# Fitting a nanobody to a bacterial transposase surface

How can one binder satisfy a surface where acidic and basic side chains lie among aromatic rings and aliphatic groups? Covering a charge costs hydration unless a partner replaces the water, while covering a nonpolar group pays only if the shapes fit. A largely helical site on a bacterial IS204/IS1001/IS1096/IS1165 transposase DDE domain-containing protein poses this problem to a nanobody.

Target sequence: MNASYASLIKECFPHAKLVVDRFHIVKHLIRSFEDIRLRVMKSFDRNDPIQAKHYRQVKALSRLLITRQDMLVYDKWTKWRNFGWAYLTESEVVERLLSTSDELRIAYAYY

Starting nanobody: DVQLVESGGGLVQPGGSLRLSCAASESILLVYPLAWYRQGPGEQRELVAVINTRGGPRYADSVKGRFTISRDNAKNMVYLLMSNLRPEDTAVYYCNRGSHEPWGQGTQVTVSS

Backbone model:
């Protein structure tokens, strides 16, 4: 398996420059997408019914979320239990997961 | 919600070219992948092309080498440049975030001698 260039940079250069963007201040860290997903998942208030649902969805579908954009299927509709057995593509499922958190969406766009 | 509006369709002869446009309503389109789908008469909607947030295009086998998807993030636009058009390319073309409801009105492309 070939590691992505971004993953290789994180493994070989553990020190990262501070990254400041107009919507977020990112501490100088190299972070994997999985670390961001875990932090976002744990940030949901499980005492709130809506956020508890977000927590379960992001947890249960973690393997799909770590799928890179260029590997997602855009044209096969299947049923998804975590979305009430709706017929959705992988692309739509990922879109719904990313809609739970702006941080997750931004991280995914650069992953 | 991000609104996507398709345009640029028309009547063209076989072998001709056409450029479709997809205008996004908001500048945050940089964090959304976009896809072109099409639906011919009596057919199911099918994927034509995808462009991801990092500019990685993918194409259906039927259009590879003839169609080019591109993104202009400064203008909030995605384009589909269609070359060497054939009668079987006749369809309503839709721009979407990966089969996410709702679908737009689409833009009609007709390839006819």
């Amino acid at each position: 398996m070939n590691a992505s260039y971004a993953s290789l940079i994180k493994e070989c250069f553990p020190h990262a420059k501070l990254v400041v963007d107009r919507f977020h201040i990112v501490k100088h860290l190299i972070r994997s997408f999985e670390d961001i997903r875990l932090r976002v998942m744990k940030s949901f208030d499980r005492n709130d019914p809506i956020q508890a649902k977000h927590y379960r969805q992001v947890k249960a579908l973690s393997r799909l979320l770590i799928t890179r954009q260029d590997m997602l299927v855009y044209d096969k509709w299947t049923k998804w239990r975590n979305f009430g057995w709706a017929y959705l593509t992988e692309s739509e499922v990922v879109e719904r997961l990313l809609s739970t958190s702006d941080e997750l969406r931004i991280a995914y766009a650069y992953y | 919600d991000v609104q996507l509006v398709e345009s640029g369709g028309g009547l063209v002869q076989p072998g001709g070219s056409l450029r479709l446009s997809c205008a996004a309503s908001e500048s945050i389109l940089l964090v959304y992948p976009l896809a072109w789908y099409r639906q011919g008469p009596g057919e199911q909607r099918e994927l034509v092309a995808v462009i991801n947030t990092r500019g990685g295009p993918r194409y259906a086998d039927s259009v590879k080498g003839r169609f080019t998807i591109s993104r202009d993030n400064a203008k909030n636009m995605v384009y589909l440049l269609m070359s060497n058009l054939r009668p079987e390319d006749t369809a309503v073309y839709y721009c979407n975030r990966g089969s996410h409801e709702p679908w737009g009105q689409g833009t009609q492309v007709t390839v006819s001698s």

Residues are numbered sequentially along each chain, not by an antibody scheme. All structures and outcomes here are computed, and none has been checked by experiment. Each mutant is made from the running best and compared with it.

## CDR3 and the target's charged helix

What does P33T+H100F, with substitutions in CDR1 and CDR3, do to the starting design?

The modelled interface improves, and this mutant becomes the running best. Binder H100 hydrogen-bonds to target E92 and lies against E92 and E95, whereas F100 rests on E95 and R96, whose methylene groups offer some nonpolar surface. Binder residue 33 only grazes the target in either form. The pose also shifts: binder R97 gains a hydrogen bond to target S99, and the G98 backbone gains one to target R96, while binder Y37 and R54 lose bonds to the target backbone. Neither substitution can take the credit alone.

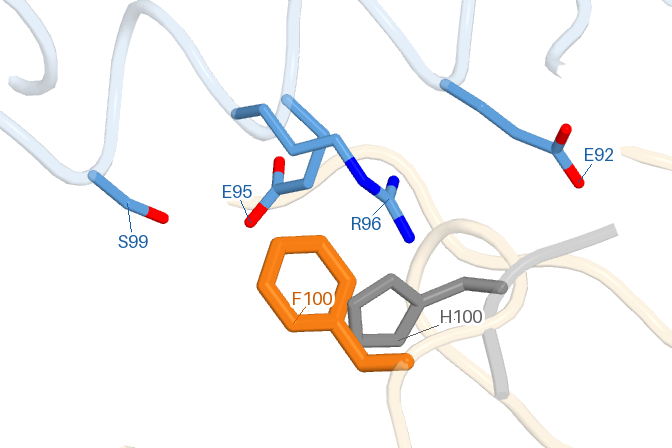
H100F beside target E92, E95, R96 and S99, with the old side chain gray, the new one orange and target residues blue. Each close-up shows one of several predicted models, with close polar atoms joined by dashes; a bond that most other predictions lack is treated as absent in the text.

How does R58N+F100L, in CDR2 and CDR3, compare?

It ranks higher, and both substitutions are carried forward. Binder R58 touches target D70 and Y74 and hydrogen-bonds to the D70 backbone, while the shorter N58 keeps only the Y74 contact. Binder L100 stays on target R96 but leaves E95. Since contacts are only lost, they do not explain the gain.

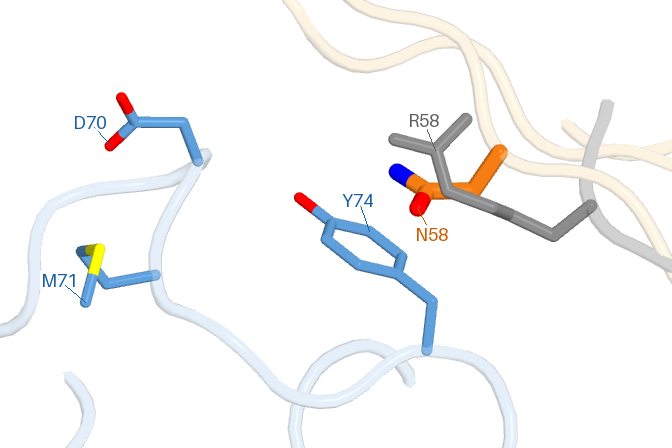
R58N with target D70, M71 and Y74.

What happens when S99R adds a positive charge to CDR3?

Computed binding goes down, so serine stays. Binder S99 hydrogen-bonds to target E92 and R96. Arginine forms a salt bridge with E92 and reaches target W77 and the Y87 backbone, but gives up the bonds to R96. The new contacts may not repay that loss and the cost of ordering a long, flexible side chain.

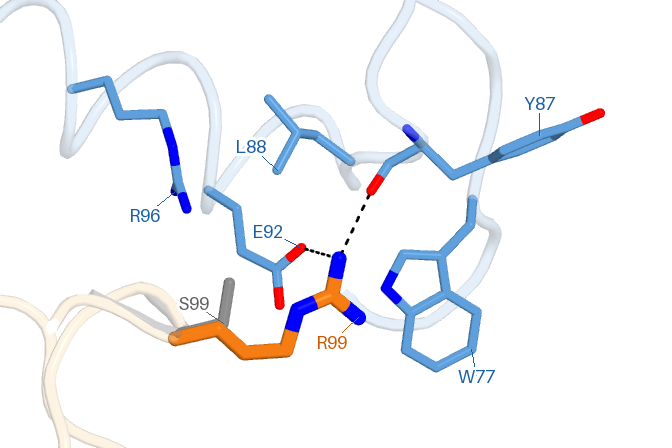
Binder S99R among target W77, Y87, L88, E92 and R96.

## Around target Q69, Y74, R96 and R105

How does arginine fare in CDR2, as N52R?

This mutant is a far poorer predicted binder and is dropped. Both side chains lie against target Q69. Elsewhere, binder R54 loses its hydrogen bond to the target Y111 backbone, while binder L47 and L100 gain some packing. These changes hardly account for so large a fall, although a bulky cation so near R54 could unsettle the loop.

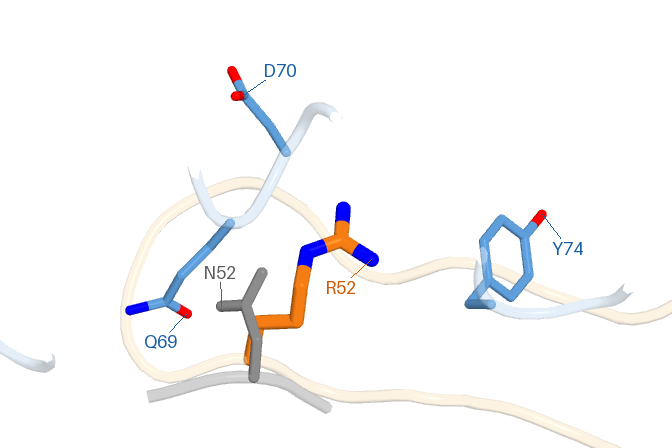
N52R next to target Q69, D70 and Y74.

Does V31L, which lengthens a CDR1 side chain by one carbon, change the prediction?

The ranking is about the same, and the running best keeps valine. Binder V31 contacts target R105, I106 and A109, and leucine retains R105 and I106. The two aliphatic side chains appear to do much the same job here.

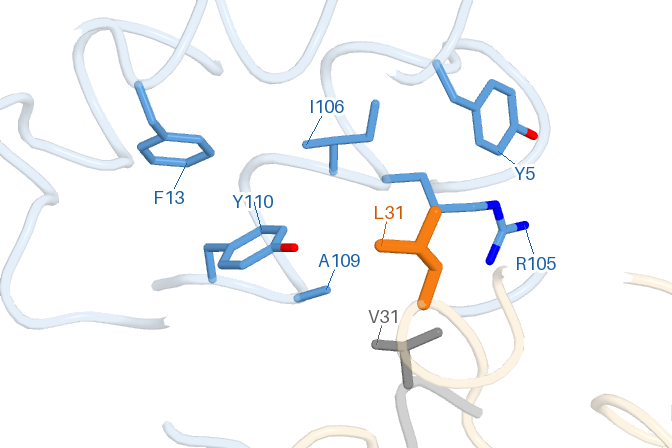
V31L with target Y5, F13, R105, I106, A109 and Y110.

What follows from shrinking side chains in CDR2 and CDR3 with N52G+L100V?

The mutant comes out far behind in the prediction. In the running best, N52 sits against target Q69 and L100 against target R96, but the mutant cannot be placed reliably, so its contacts are unknown. Glycine removes a side chain and loosens the backbone, and valine has less reach than leucine. Either or both could be responsible.

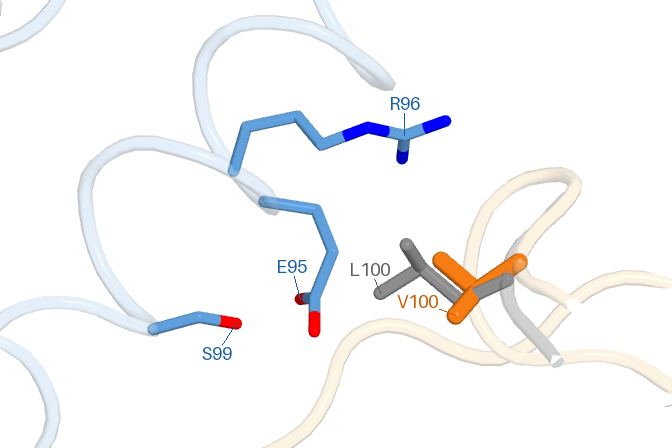
L100V near target E95, R96 and S99.

What if L100F alone returns phenylalanine to CDR3?

The modelled interface deteriorates, and leucine is retained. The ring touches target E95 as well as R96, while leucine touches only R96, so broader contact need not mean better fit. This comparison isolates position 100 and suggests that F100L contributed to the earlier gain from R58N+F100L.

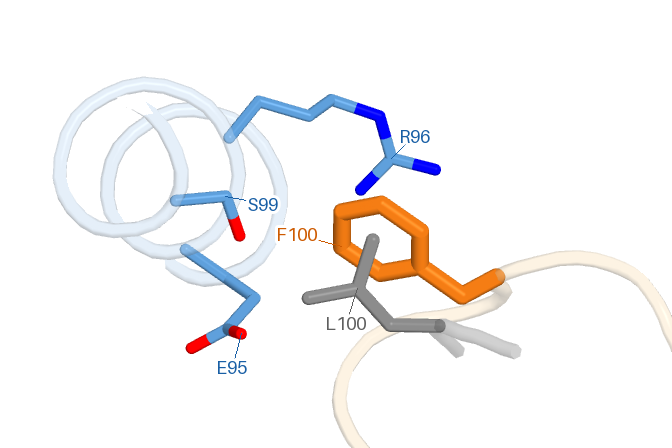
L100F alongside target E95, R96 and S99.

How does the site respond to an aromatic ring in CDR2, from V50F?

The mutant ranks lower. Binder V50 rests on target Y74, and phenylalanine touches both Y74 and D70, with a shift in pose. Binder Y32 and T33 gain contacts, but Y37 loses its hydrogen bond to target E92, L47 leaves target W77, and N58 leaves target Y74. The ring seems to find room at the expense of other parts of the interface.

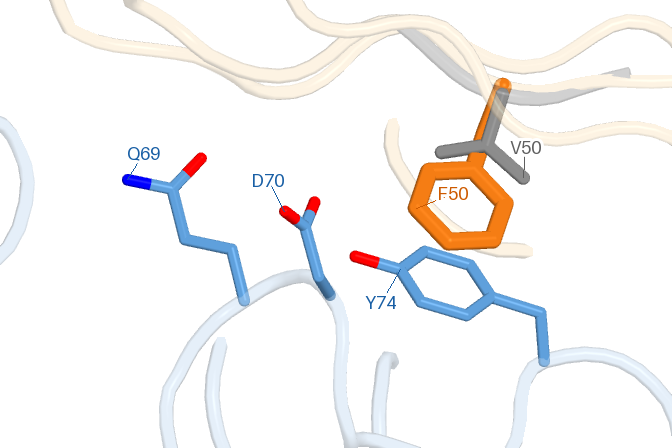
V50F with target Q69, D70 and Y74, the old binder laid onto the new pose.

What is the effect of L29I, an exchange of isomers in CDR1?

Computed binding goes up, and I29 joins the running best. Neither leucine nor isoleucine makes lasting contact with the target, so the contacts offer no explanation. Isoleucine branches closer to the backbone and might favor a useful loop shape.

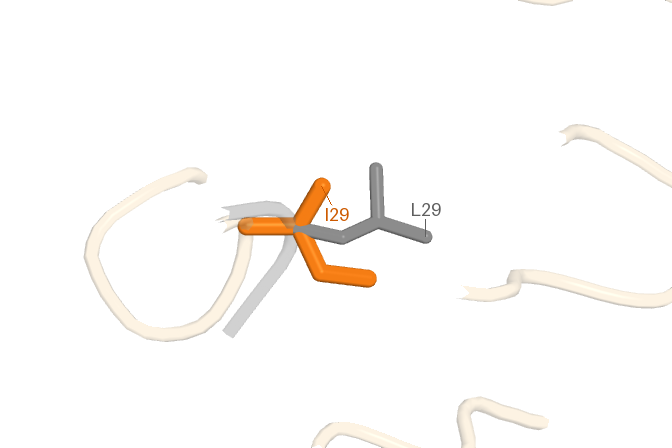
L29I, with no target residue close enough to be drawn.

## The polar contacts of CDR2 and CDR3

Where does N52Q+R97H, in CDR2 and CDR3, leave the design?

It ranks far lower and is set aside. Binder Q52 stays against target Q69 and bonds to its backbone, but lacks the hydrogen bond that N52 now makes to target Y74. Binder R97 has a salt bridge with target E95 and a hydrogen bond to target S99. H97 still touches E95 and hydrogen-bonds to it, but makes neither of those interactions, and the pose shifts. Losing the charge pair is a plausible cause, though this mutant cannot separate the substitutions.

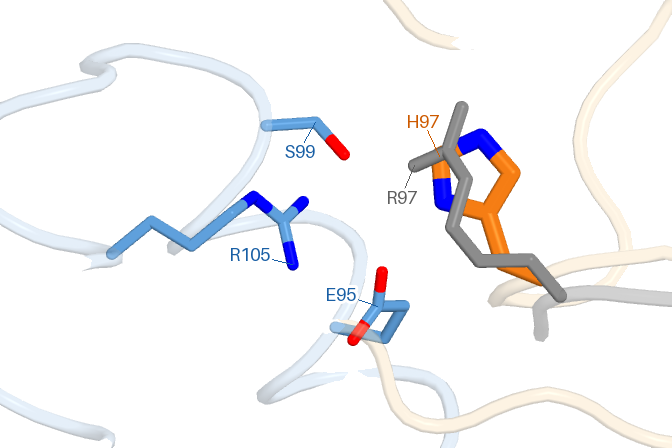
R97H with target E95, S99 and R105.

What comes of N58D+G98R, which puts an acid in CDR2 and a base in CDR3?

Computed binding falls sharply, and no dependable pose emerges. In the running best, N58 lies against target Y74 and the G98 backbone bonds to target R96. Aspartate might be repelled by nearby target D70, and arginine might not fit where glycine approaches the helix. Both readings remain conjecture.

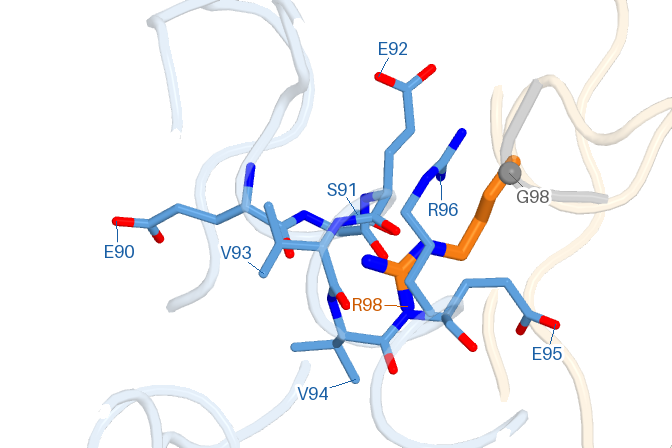
G98R beside target residues E90 to R96, the mutant laid onto the earlier design's pose.

How does L100N, a polar side chain of similar size in CDR3, perform?

It gives a poorer predicted binder. Asparagine trades leucine's packing on target R96 for a hydrogen bond to it. Although binder T53 gains a bond to the target A109 backbone, binder R97 loses its bond to target S99, and the binder's own S99 loses those to target E92 and R96. Leucine may help hold the loop where its neighbors can make their polar contacts.

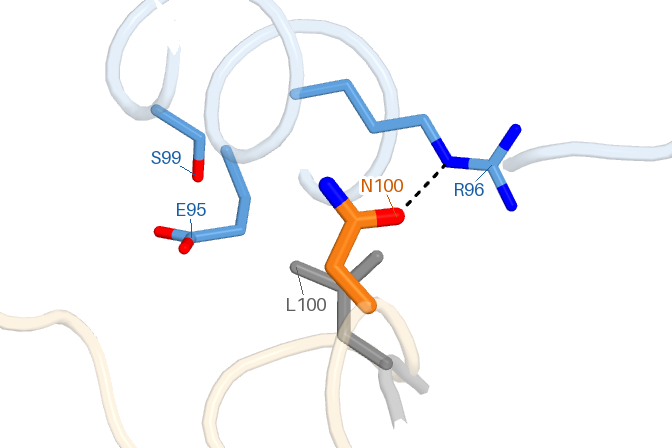
L100N near target E95, R96 and S99.

## CDR1, CDR2 and the target's terminal helices

What does L30F+V31L+R54K, spanning CDR1 and CDR2, do?

It comes out ahead in the prediction and becomes the running best. Binder L30 only brushes target A109, whereas F30 settles against target Y5 and L8. Binder residue 31 keeps target R105 and exchanges A109 for F13 and I106. K54 bonds to the target backbone at A109, where R54 used Y111. Elsewhere, binder N52 gains packing on target Y74, and binder S99 loses a bond to target R96. Fuller cover of a hydrophobic patch is a reasonable explanation, but V31L alone was neutral earlier, and neither of the other substitutions is isolated.

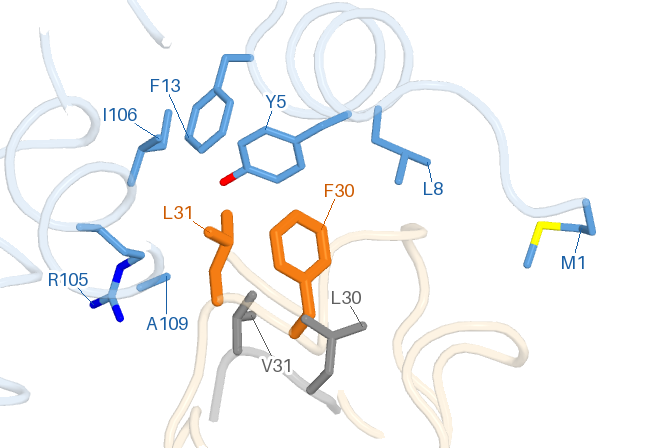
V31L and L30F with target M1, Y5, L8, F13, R105, I106 and A109.

How does S27E+I28L+T53A, in the same two loops, turn out?

The modelled interface deteriorates greatly. Binder S27 skims target L8 and C12, while E27 finds no stable partner, and binder residue 28 moves from target C12 to I9. A53 keeps its backbone bond to target Q69 but lacks the hydroxyl for threonine's side-chain bond. Binder N52 also loses its packing on target Y74, and K54 its bond to target A109. T53 may therefore brace CDR2, although the CDR1 substitutions could share the blame.

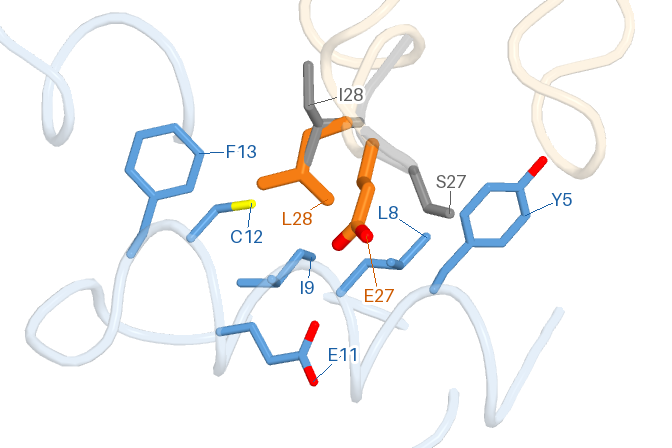
I28L and S27E with target Y5, L8, I9, E11, C12 and F13.

What about I28Y+K54E, a ring in CDR1 and a charge reversal in CDR2?

This is a much poorer predicted binder, with no trustworthy placement on the target. In the running best, I28 touches target C12 and K54 bonds to the target A109 backbone. Carbonyls near a helix's C-terminal end generally suit a positive hydrogen-bond donor better than a carboxylate, and tyrosine may be too large for its spot. The two effects cannot be told apart.

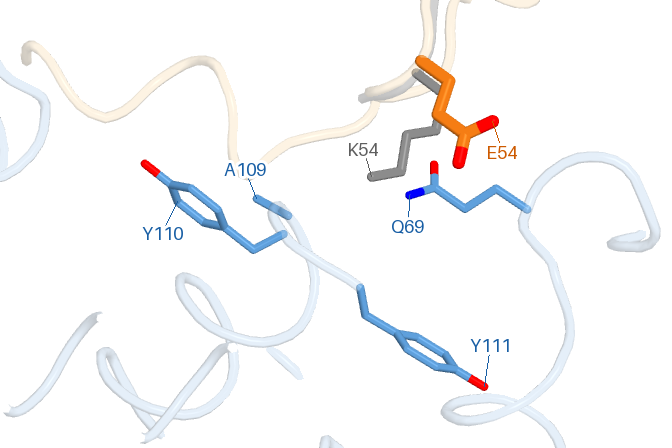
K54E near target Q69, A109, Y110 and Y111, the mutant laid onto the earlier design's pose.

## The CDR1 edge and target E95 and R96

How does S27Y+L100E, in CDR1 and CDR3, rank?

It comes out behind in the prediction. Binder E100 keeps leucine's contact with target R96 and adds a salt bridge to it, while Y27 loses even serine's light touch on the target. Binder I28 and L31 come away from target C12 and F13, respectively, and R97 loses its bond to target S99. The new charge pair apparently does not offset these losses.

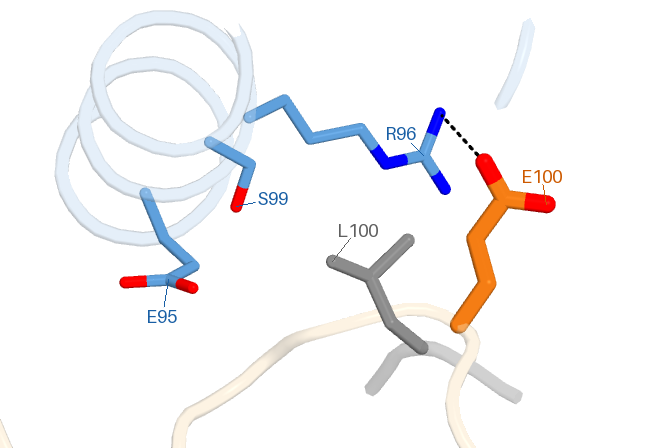
L100E beside target E95, R96 and S99.

What does R97H do by itself in CDR3?

Computed binding drops steeply, and arginine stays. The mutant has no reliable pose. Histidine is shorter and mostly neutral, so it probably cannot replace arginine's salt bridge to target E95 and bond to target S99. Arginine is preferred even with the like charge of target R105 close by, and its loss may be enough to explain the earlier result for N52Q+R97H.

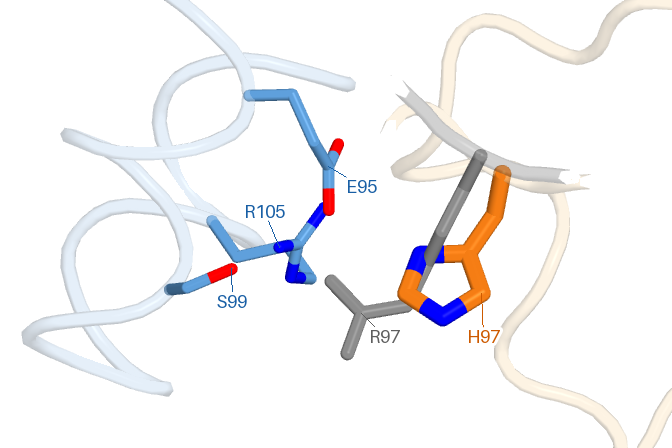
R97H with target E95, S99 and R105, the mutant laid onto the earlier design's pose.

## The whole interface

The best design overall carries L29I+L30F+V31L+P33T+R54K+R58N+H100L. It is a far better predicted binder than the start, and its interface is modelled with confidence.

Its sequence: DVQLVESGGGLVQPGGSLRLSCAASESIIFLYTLAWYRQGPGEQRELVAVINTKGGPNYADSVKGRFTISRDNAKNMVYLLMSNLRPEDTAVYYCNRGSLEPWGQGTQVTVSS

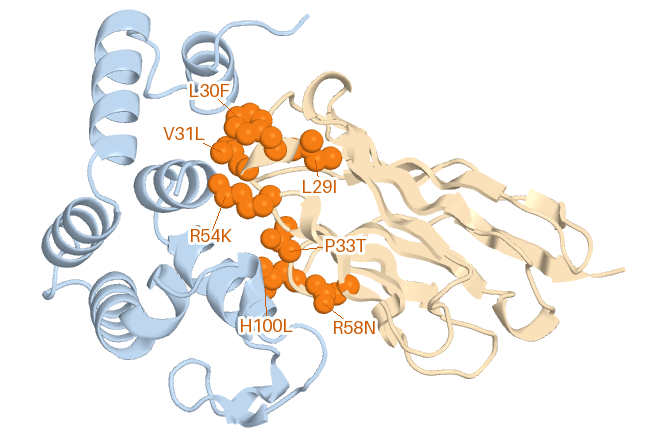
The whole final complex, with the target pale blue, the binder pale orange and side chains that differ from the start as orange spheres.

At the target's charged helix, the predictions favor a long cation at binder position 97 to pair with target E95. Beside it, G98 bonds through its backbone to target R96, a small hydroxyl side chain at 99 bonds to target E92, and leucine at 100 rests on R96. In the framework, Y37 also bonds to target E92, and L47 lies on target W77.

Around target Q69 and Y74, they favor compact binder side chains: V50 and the neutral, polar N52, T53 and N58, with K54 bonding to the target backbone nearby. In CDR1 they favor hydrophobic I28, F30 and L31 against target Y5, L8, C12, F13 and I106, with Y32 on target R105 and isoleucine at 29, away from the target. Several of these preferences rest only on combined substitutions.

The clearest things to avoid in the binder are histidine at 97, arginine at 52 or 99, phenylalanine at 50, and phenylalanine or asparagine in place of L100. In these models, an added salt bridge or hydrogen bond tends not to pay when it displaces contacts that the loops already make.